The starting design is a 66-residue minibinder of three helices, set against a molybdate transport system regulatory protein from Mangrovibacterium. Its second helix lies across a site made of strands and loops, with the first and third helices adding contacts alongside.

Target sequence: MKISSQNQLKGVIVAITEGMVNSEVDIELDNGMFIAAVITNSAVESLGLERDAAAFAFMKASNVMIGIGDFQVSARNVLPGKISAIKDGIVNSQVELDLGGGVKLTSVITKSSVDHLELAVGKEVSAIIKASSVVLGVE

Starting binder: DFEEFLERLSESDLRRTAKNFEYYFRYFLDSGNGSDEEKRRLRRRKRILKRARRRIEERERERERQ

The two are predicted to dock like this:
């Protein structure tokens, strides 16, 4: 399977909660962390998603926000990690997070944000991801 | 097993995993999601993680005294 996403996280579906139009699919990642996706009910059906099945979560690096310290946000997913690399571009910087247990995540933010937040390799941060920004796939 | 997996993590990785779970647990229960079985499974994990976090905090206090 080849998808043009910088982030491809593998896990197991642990819950599917059906709403009127959309369902929340909760996935336990290989490192024991949880991530939630909100997708249409028809997508759940067509992909054959069910509890205890393997699934992949894909997300654009530009949809991964970075937060520092303690905060409360409306985004469903907060994944704490440590910055393992920063790759500077002209306008944007690519920030790699180590979430532990071999799980990595990439965020793309402006260079000015990297400077303003004083991001550096080794800094403890959290990835912030909207559930509706998570795309699910199966093998 | 979940408890065995946690035992292999570094203290920092365990802290990160617990923080993510506490955030997930709060939002999951606030939305009214899940079956009774799923809720029991999550409550068991919450207890395991809480115990593990307590051990980390105790070690940190001991290091600060040294």
């Amino acid at each position: 399977m080849k998808i043009s996403s910088q982030n491809q996280l593998k896990g197991v579906i642990v819950a599917i909660t059906e709403g009127m139009v959309n369902s929340e699919v909760d996935i336990e990642l290989d490192n024991g962390m949880f991530i939630a996706a909100v997708i249409t009910n028809s997508a759940v059906e067509s992909l054959g998603l069910e509890r205890d099945a393997a699934a992949f979560a894909f997300m654009k690096a530009s949809n991964v926000m970075i937060g520092i310290g303690d905060f409360q946000v409306s985004a469903r997913n907060v994944l704490p990690g440590k910055i393992s690399a920063i790759k500077d571009g002209i306008v944007n910087s690519q920030v790699e997070l180590d979430l532990g247990g071999g799980v990595k995540l990439t965020s793309v933010i402006t260079k000015s944000s990297v400077d303003h937040l004083e991001l550096a390799v080794g800094k403890e941060v959290s990835a912030i991801i909207k559930a509706s920004s998570v795309v699910l796939g199966v093998e | 097993d979940f408890e065995e997996f946690l035992e292999r993590l570094s203290e920092s990785d365990l802290r990160r995993t617990a923080k993510n779970f506490e955030y997930y647990f709060r939002y999951f229960l606030d939305s009214g999601n899940g079956s009774d079985e799923e809720k029991r499974r999550l409550r068991r994990r919450k207890r395991i993680l809480k115990r593990a976090r307590r051990r980390i905090e105790e070690r940190e206090r001991e290091r600060e005294r040294q």

All structures and binding outcomes here are computed, and none has been confirmed by measurement.

On the binder's second helix, Asn20 hydrogen-bonds to the backbone of target Phe34 and Val78. Binder Phe21, Tyr24, Leu42 and Arg45 gather around that same phenylalanine, while salt bridges form nearby. This design is the first lead, and each mutant is built on the lead of the moment and compared with it.

The first mutant, D13Q, changes a second-helix aspartate that grazes target Gly100 and Gly101. It is predicted to engage the target less strongly than the current lead and is set aside. No reliable pose emerges, so the contacts cannot explain the loss.

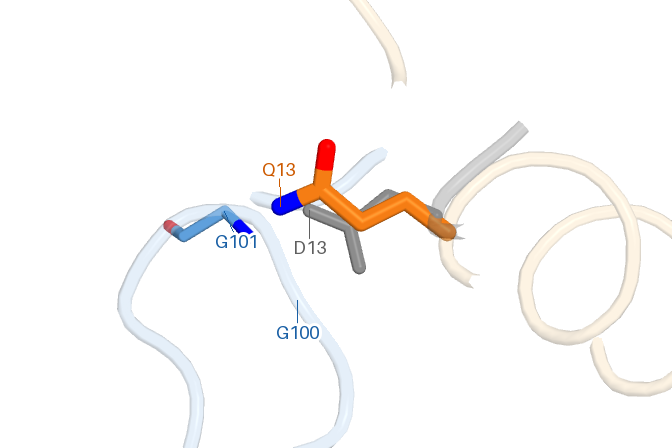
D13Q laid onto the earlier design's pose near target Gly100 and Gly101, with the old side chain gray, the new one orange and target residues blue. Here and below, any dashes link polar atoms that lie close in one sampled model; the text goes by what most predictions agree on, which may be fewer bonds.

Y27R replaces a second-helix tyrosine that hydrogen-bonds to the backbone of target Val73 and rests on Arg76. After this change the modelled binder holds on more tightly, and the mutant becomes the current lead. The arginine bonds to the backbone of target Ser74 and still lies against Arg76, despite their like charges. Its flexibility may suit this spot better than a rigid ring.

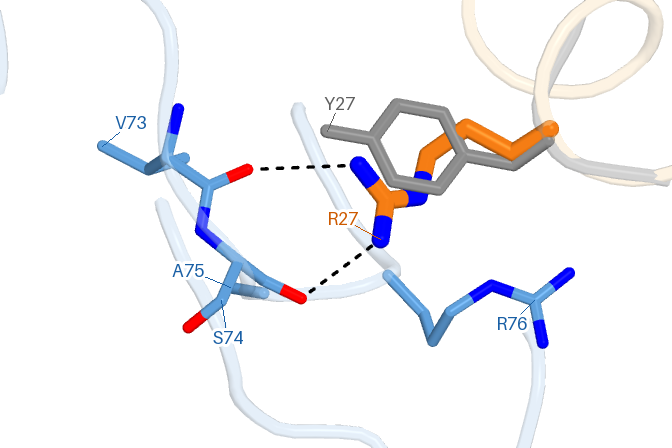
Y27R beside target Val73, Ser74, Ala75 and Arg76.

Y23H alters the tyrosine one turn away, which bonds to the backbone of target Ala75 and lies against Arg76 and Val78. The computed verdict is neutral for binding, and the lead stands. Histidine keeps the Ala75 and Val78 contacts and bonds to the Arg76 backbone, while the binder's salt bridges to target Arg51 and Asp52 disappear. Gains and losses may cancel.

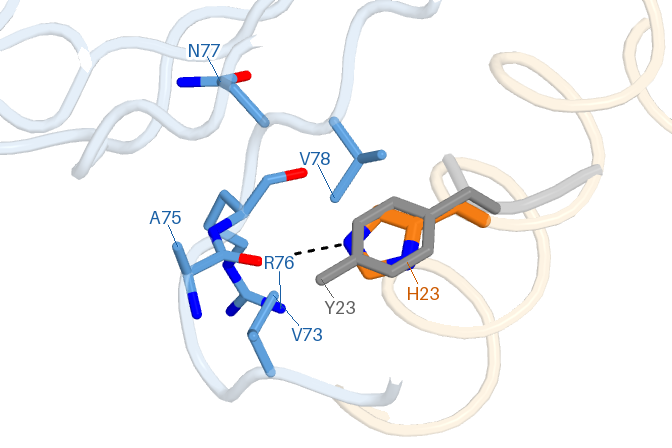
Y23H with target Val73, Ala75, Arg76, Asn77 and Val78.

E37L removes a third-helix glutamate that pairs with target Arg51. Relative to the current lead, the mutant is predicted to bind about the same, and it is not kept. Leucine only brushes Arg51, which suggests that this salt bridge contributes little here.

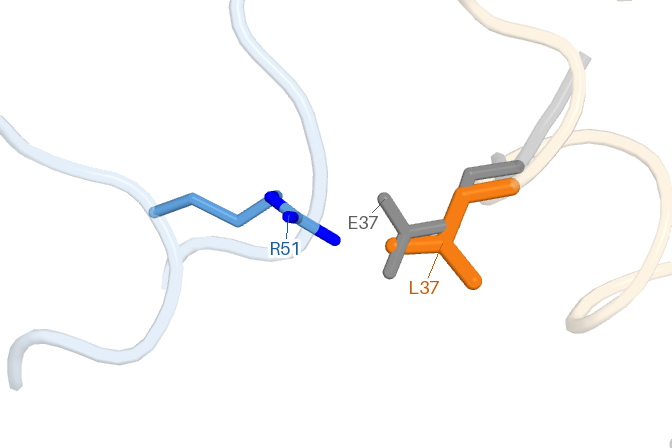
E37L next to target Arg51.

F21I exchanges the second-helix ring that sits on target Phe34 for a branched aliphatic chain. The predicted effect is a reduction in binding, so the lead is unchanged. Isoleucine still reaches Phe34, but binder Arg45 no longer does. The larger, flat ring probably organizes this cluster better.

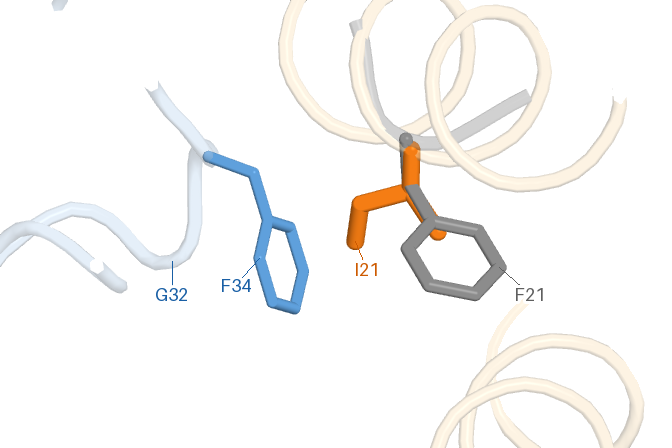
F21I near target Gly32 and Phe34.

N20Q/E37D lengthens the asparagine that rests on target Met33 and bonds to the Phe34 and Val78 backbone, and shortens the glutamate paired with Arg51. The mutant is predicted to engage the target far less strongly and is dropped. It has no dependable pose. An extra methylene could misplace the amide at position 20, but the two changes cannot be separated.

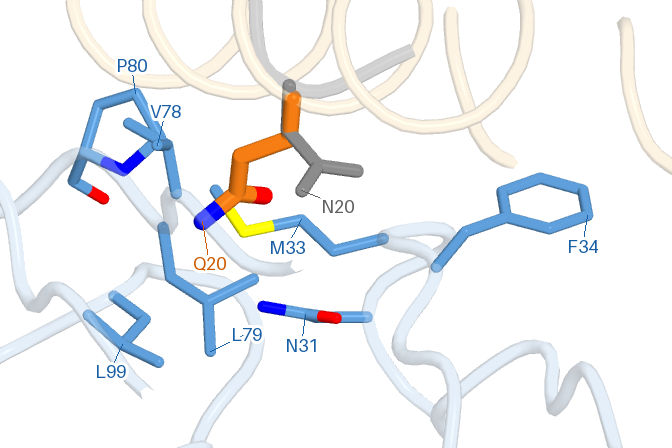
N20Q laid onto the earlier design's pose, among target residues including Met33, Phe34 and Val78.

F5K puts a lysine in place of a first-helix phenylalanine lying on target Asn31 and Gly32. The binder is now expected to hold on far more tightly, and this mutant takes over as the current lead. Lysine forms a salt bridge with target Glu28, bonds to the Leu29 backbone and lies along Asp30. Binder Phe2 also settles onto target Glu28 and Gly32, and binder Asp13 onto Gly100. A positive charge likely suits this acidic patch much better than a nonpolar ring.

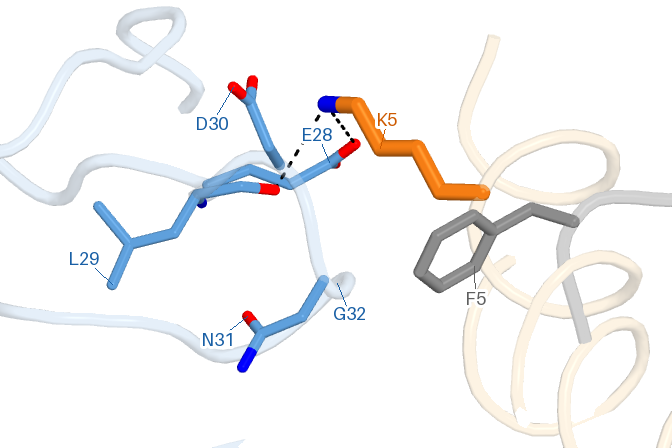
F5K beside the target segment from Glu28 to Gly32.

R16A trims a second-helix arginine that covers target Pro80 and Gly81, pairs with Glu124 and sits near the like charge of Lys82. The modelled verdict is neutral, and the arginine stays. Alanine retains only the Pro80 contact. Relief from repulsion may offset the lost salt bridge and packing.

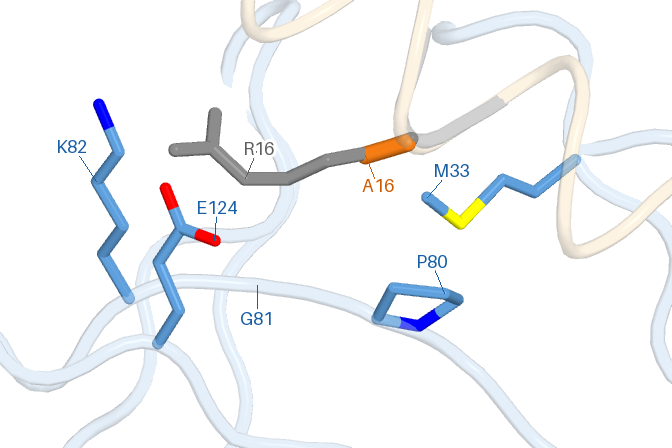
R16A with target Met33, Pro80, Gly81, Lys82 and Glu124.

S12D/R27T changes a second-helix serine with no lasting target contact, together with the arginine that now bonds to the target's Val73 backbone and rests on Arg76. Relative to the current lead, the mutant is predicted to bind better, and both changes are carried forward. Asp12 makes no steady contact, and Thr27 only skims target Arg76. However, binder Phe28 now meets target Ala15 and Asp26, and binder Phe2 reaches Phe34. A smaller residue at 27 may let the helix settle differently, though neither change can be credited alone.

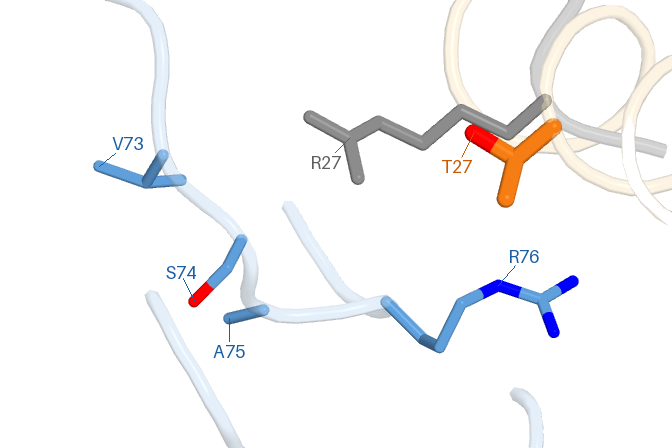
R27T beside target Val73, Ser74, Ala75 and Arg76.

D13T/E37D alters the aspartate resting on target Gly100 and the glutamate that now only grazes Arg51. The computed effect is a large reduction in binding, and the pair is discarded. With no trustworthy pose, the cause is unclear. Both this aspartate's replacement and E37D have featured in earlier losses, so either could be responsible.

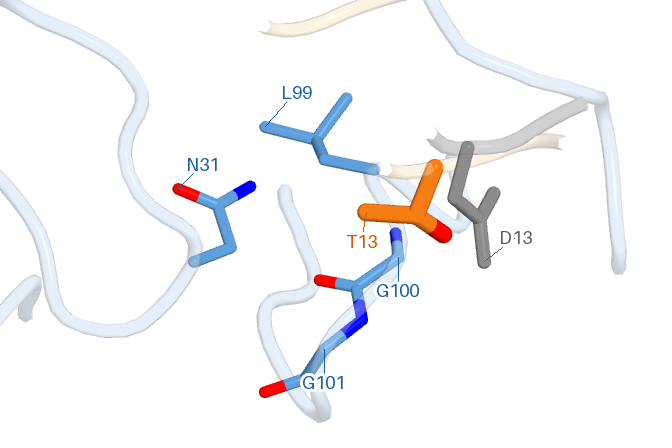
D13T laid onto the earlier design's pose near target Asn31, Leu99, Gly100 and Gly101.

Y23H returns on the current lead, where the tyrosine's one steady partner is target Val78. This time the mutant is predicted to engage the target far less strongly, and the tyrosine is retained. Histidine keeps Val78 and bonds to the Ala75 backbone, but binder Phe28 leaves target Ala15 and Asp26, and binder Asn33 leaves target Thr17. The once neutral change may now disturb the way the helix is seated.

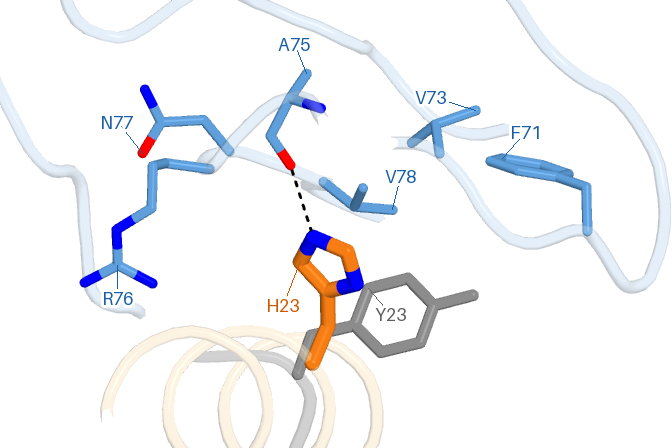
Y23H among target residues including Ala75, Arg76 and Val78.

N33T changes a binder loop asparagine that rests on target Thr17 and hydrogen-bonds to Glu24. The modelled grip becomes far looser, so the lead stays. Threonine hardly reaches target Thr17, the backbone bond from binder Gly34 to that residue goes, and binder Phe28 leaves Asp26. Binder Glu37 regains its salt bridge with target Arg51, evidently too little compensation. Asparagine probably provides both the reach and the loop shape needed here.

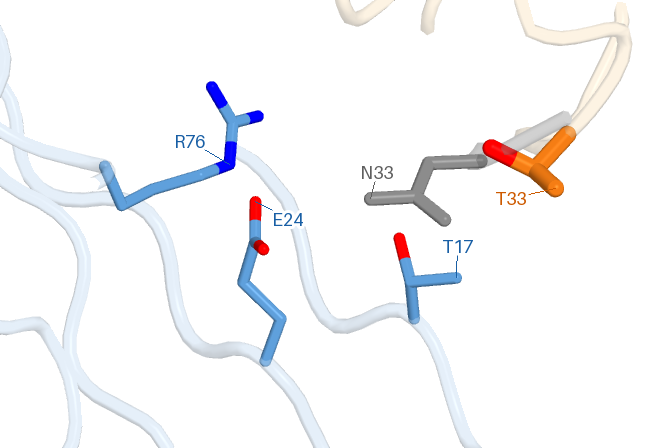
N33T near target Thr17, Glu24 and Arg76.

R41N replaces a third-helix arginine that pairs with target Asp52 while lying close to Arg51. The predicted verdict is destabilizing for binding, and the change is not adopted. Asparagine finds no steady partner. Binder Glu37 pairs with target Arg51, but binder Phe2, Phe28 and Asn33 each lose contact with a partner. The long cationic chain may help hold the whole arrangement in place.

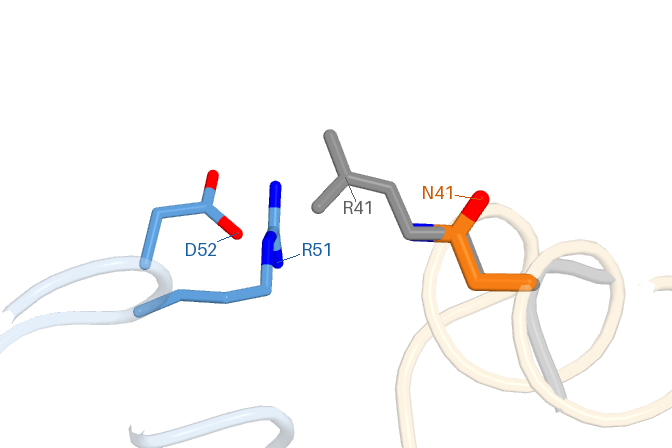
R41N beside target Arg51 and Asp52.

F2Y adds a hydroxyl to the first-helix ring that lies on target Glu28, Gly32 and Phe34. The mutant is expected to bind about as well as the current lead, which remains in place. Tyrosine preserves the packing and adds a bond to the Gly32 backbone. That bond may merely repay the cost of taking the hydroxyl out of water.

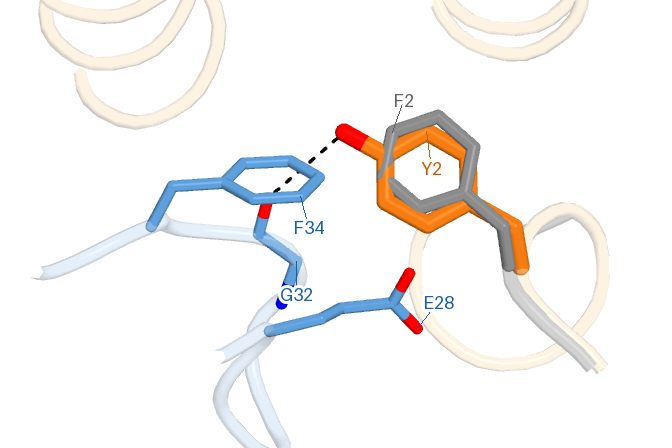
F2Y against target Glu28, Gly32 and Phe34.

F21L again replaces the binder ring that rests on target Phe34. The computed effect is a reduction in binding, and phenylalanine is kept. Leucine touches Phe34 and binder Leu9 picks up target Asn31, but binder Phe2 slips off Phe34 and Phe28 off Ala15 and Asp26. As with isoleucine, an aliphatic chain seems to support the surrounding packing less well.

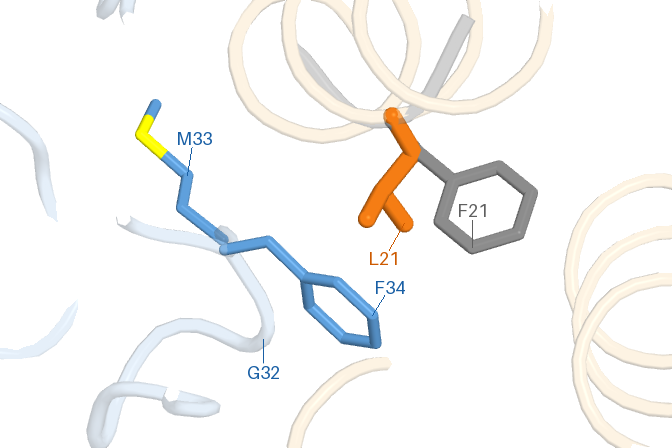
F21L near target Gly32, Met33 and Phe34.

L42F enlarges a third-helix leucine that also touches target Phe34. This mutant is predicted to engage the target less strongly and is passed over. The ring additionally reaches target Val14, and binder Tyr24 gains Arg76. Yet binder Phe2 loses Phe34, Phe28 loses Asp26, and Asn33 loses Glu24. The extra bulk probably shifts an already well-filled interface.

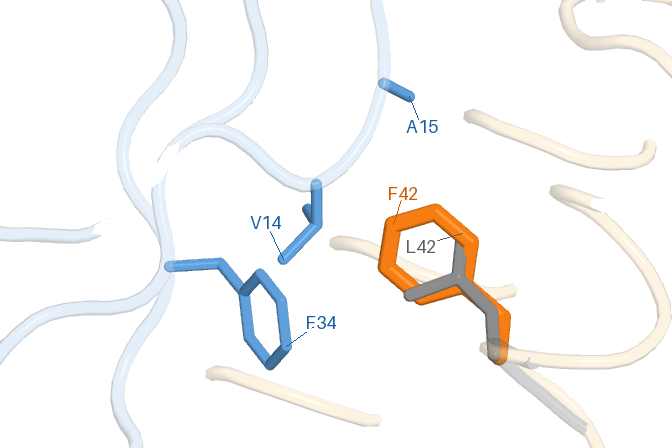
L42F with target Val14, Ala15 and Phe34.

T17S removes a methyl group from the second-helix threonine that bonds to the target's Asn31 backbone and lies on Gly32 and Met33. The binder is predicted to hold on about as tightly, and the lead is unchanged. Serine touches these residues only lightly, while binder Lys5 gains contact with Gly32. The threonine's contacts appear to be dispensable.

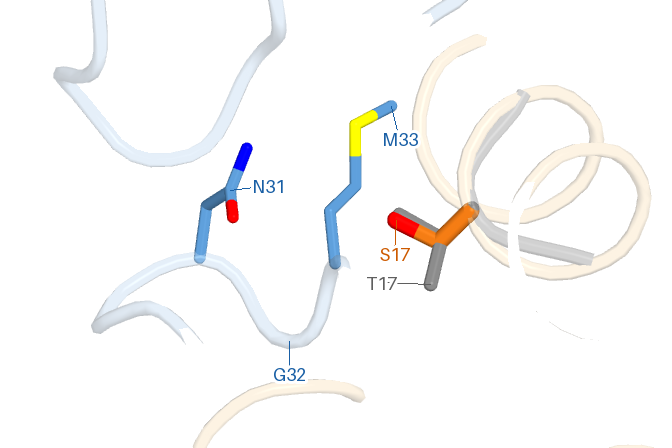
T17S beside target Asn31, Gly32 and Met33.

R8H/E37A changes a first-helix arginine with no steady target partner and the glutamate that brushes target Arg51. The computed verdict is strongly destabilizing, and neither change is kept. Neither new residue holds a contact. Binder Leu9 gains target Asn31, while binder Phe2 and Phe28 lose their packing on Phe34 and on Ala15 and Asp26. Local contacts do not explain so large a loss, nor show which change causes it.

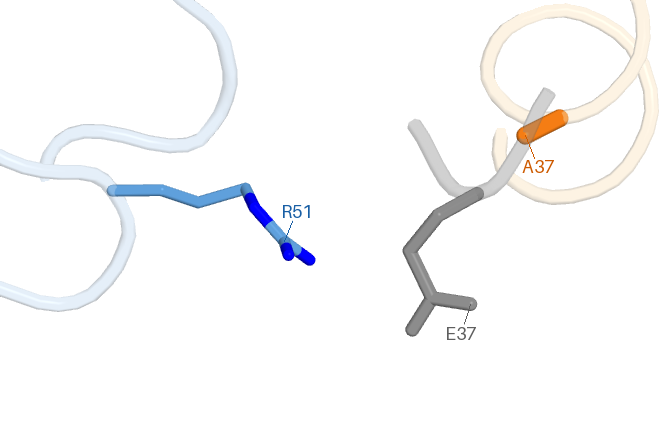
E37A next to target Arg51.

The best design overall is the lead reached with S12D/R27T. It differs from the start by F5K/S12D/Y27T and is predicted to bind far better, with a confidently modelled interface.

Final binder: DFEEKLERLSEDDLRRTAKNFEYYFRTFLDSGNGSDEEKRRLRRRKRILKRARRRIEERERERERQ

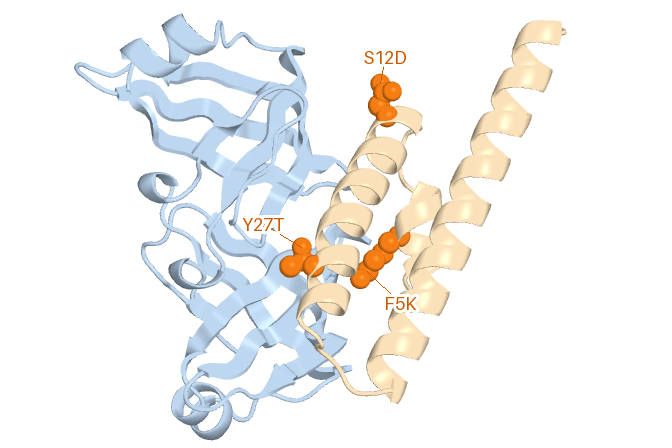
The whole final complex, with the target pale blue, the binder pale orange and the side chains that differ from the start as orange spheres.

The predictions favor a binder that surrounds target Phe34 closely, using phenylalanine at binder position 21, leucine at 42 and either phenylalanine or tyrosine at 2. They favor lysine at 5 facing the acidic Glu28 and Asp30, arginine at 41 reaching Asp52, and asparagine at 33 against target Thr17 and Glu24. In the best design, tyrosine is preferred at 23, and threonine at 27 with aspartate at 12 accompanies the packing of binder Phe28 on target Ala15 and Asp26. Asp13 and the backbone-binding Asn20 are best left alone, although the evidence for Asn20 comes only from a paired change.

Binder positions 16 and 17 tolerate smaller residues. Position 37 accepts leucine in an early lead, but every pair that shortens it to aspartate or alanine fares badly. The predictions argue against aliphatic replacements at 21, extra bulk at 42, and changes that gain a local contact while unseating the binder's Phe2, Phe28 or loop.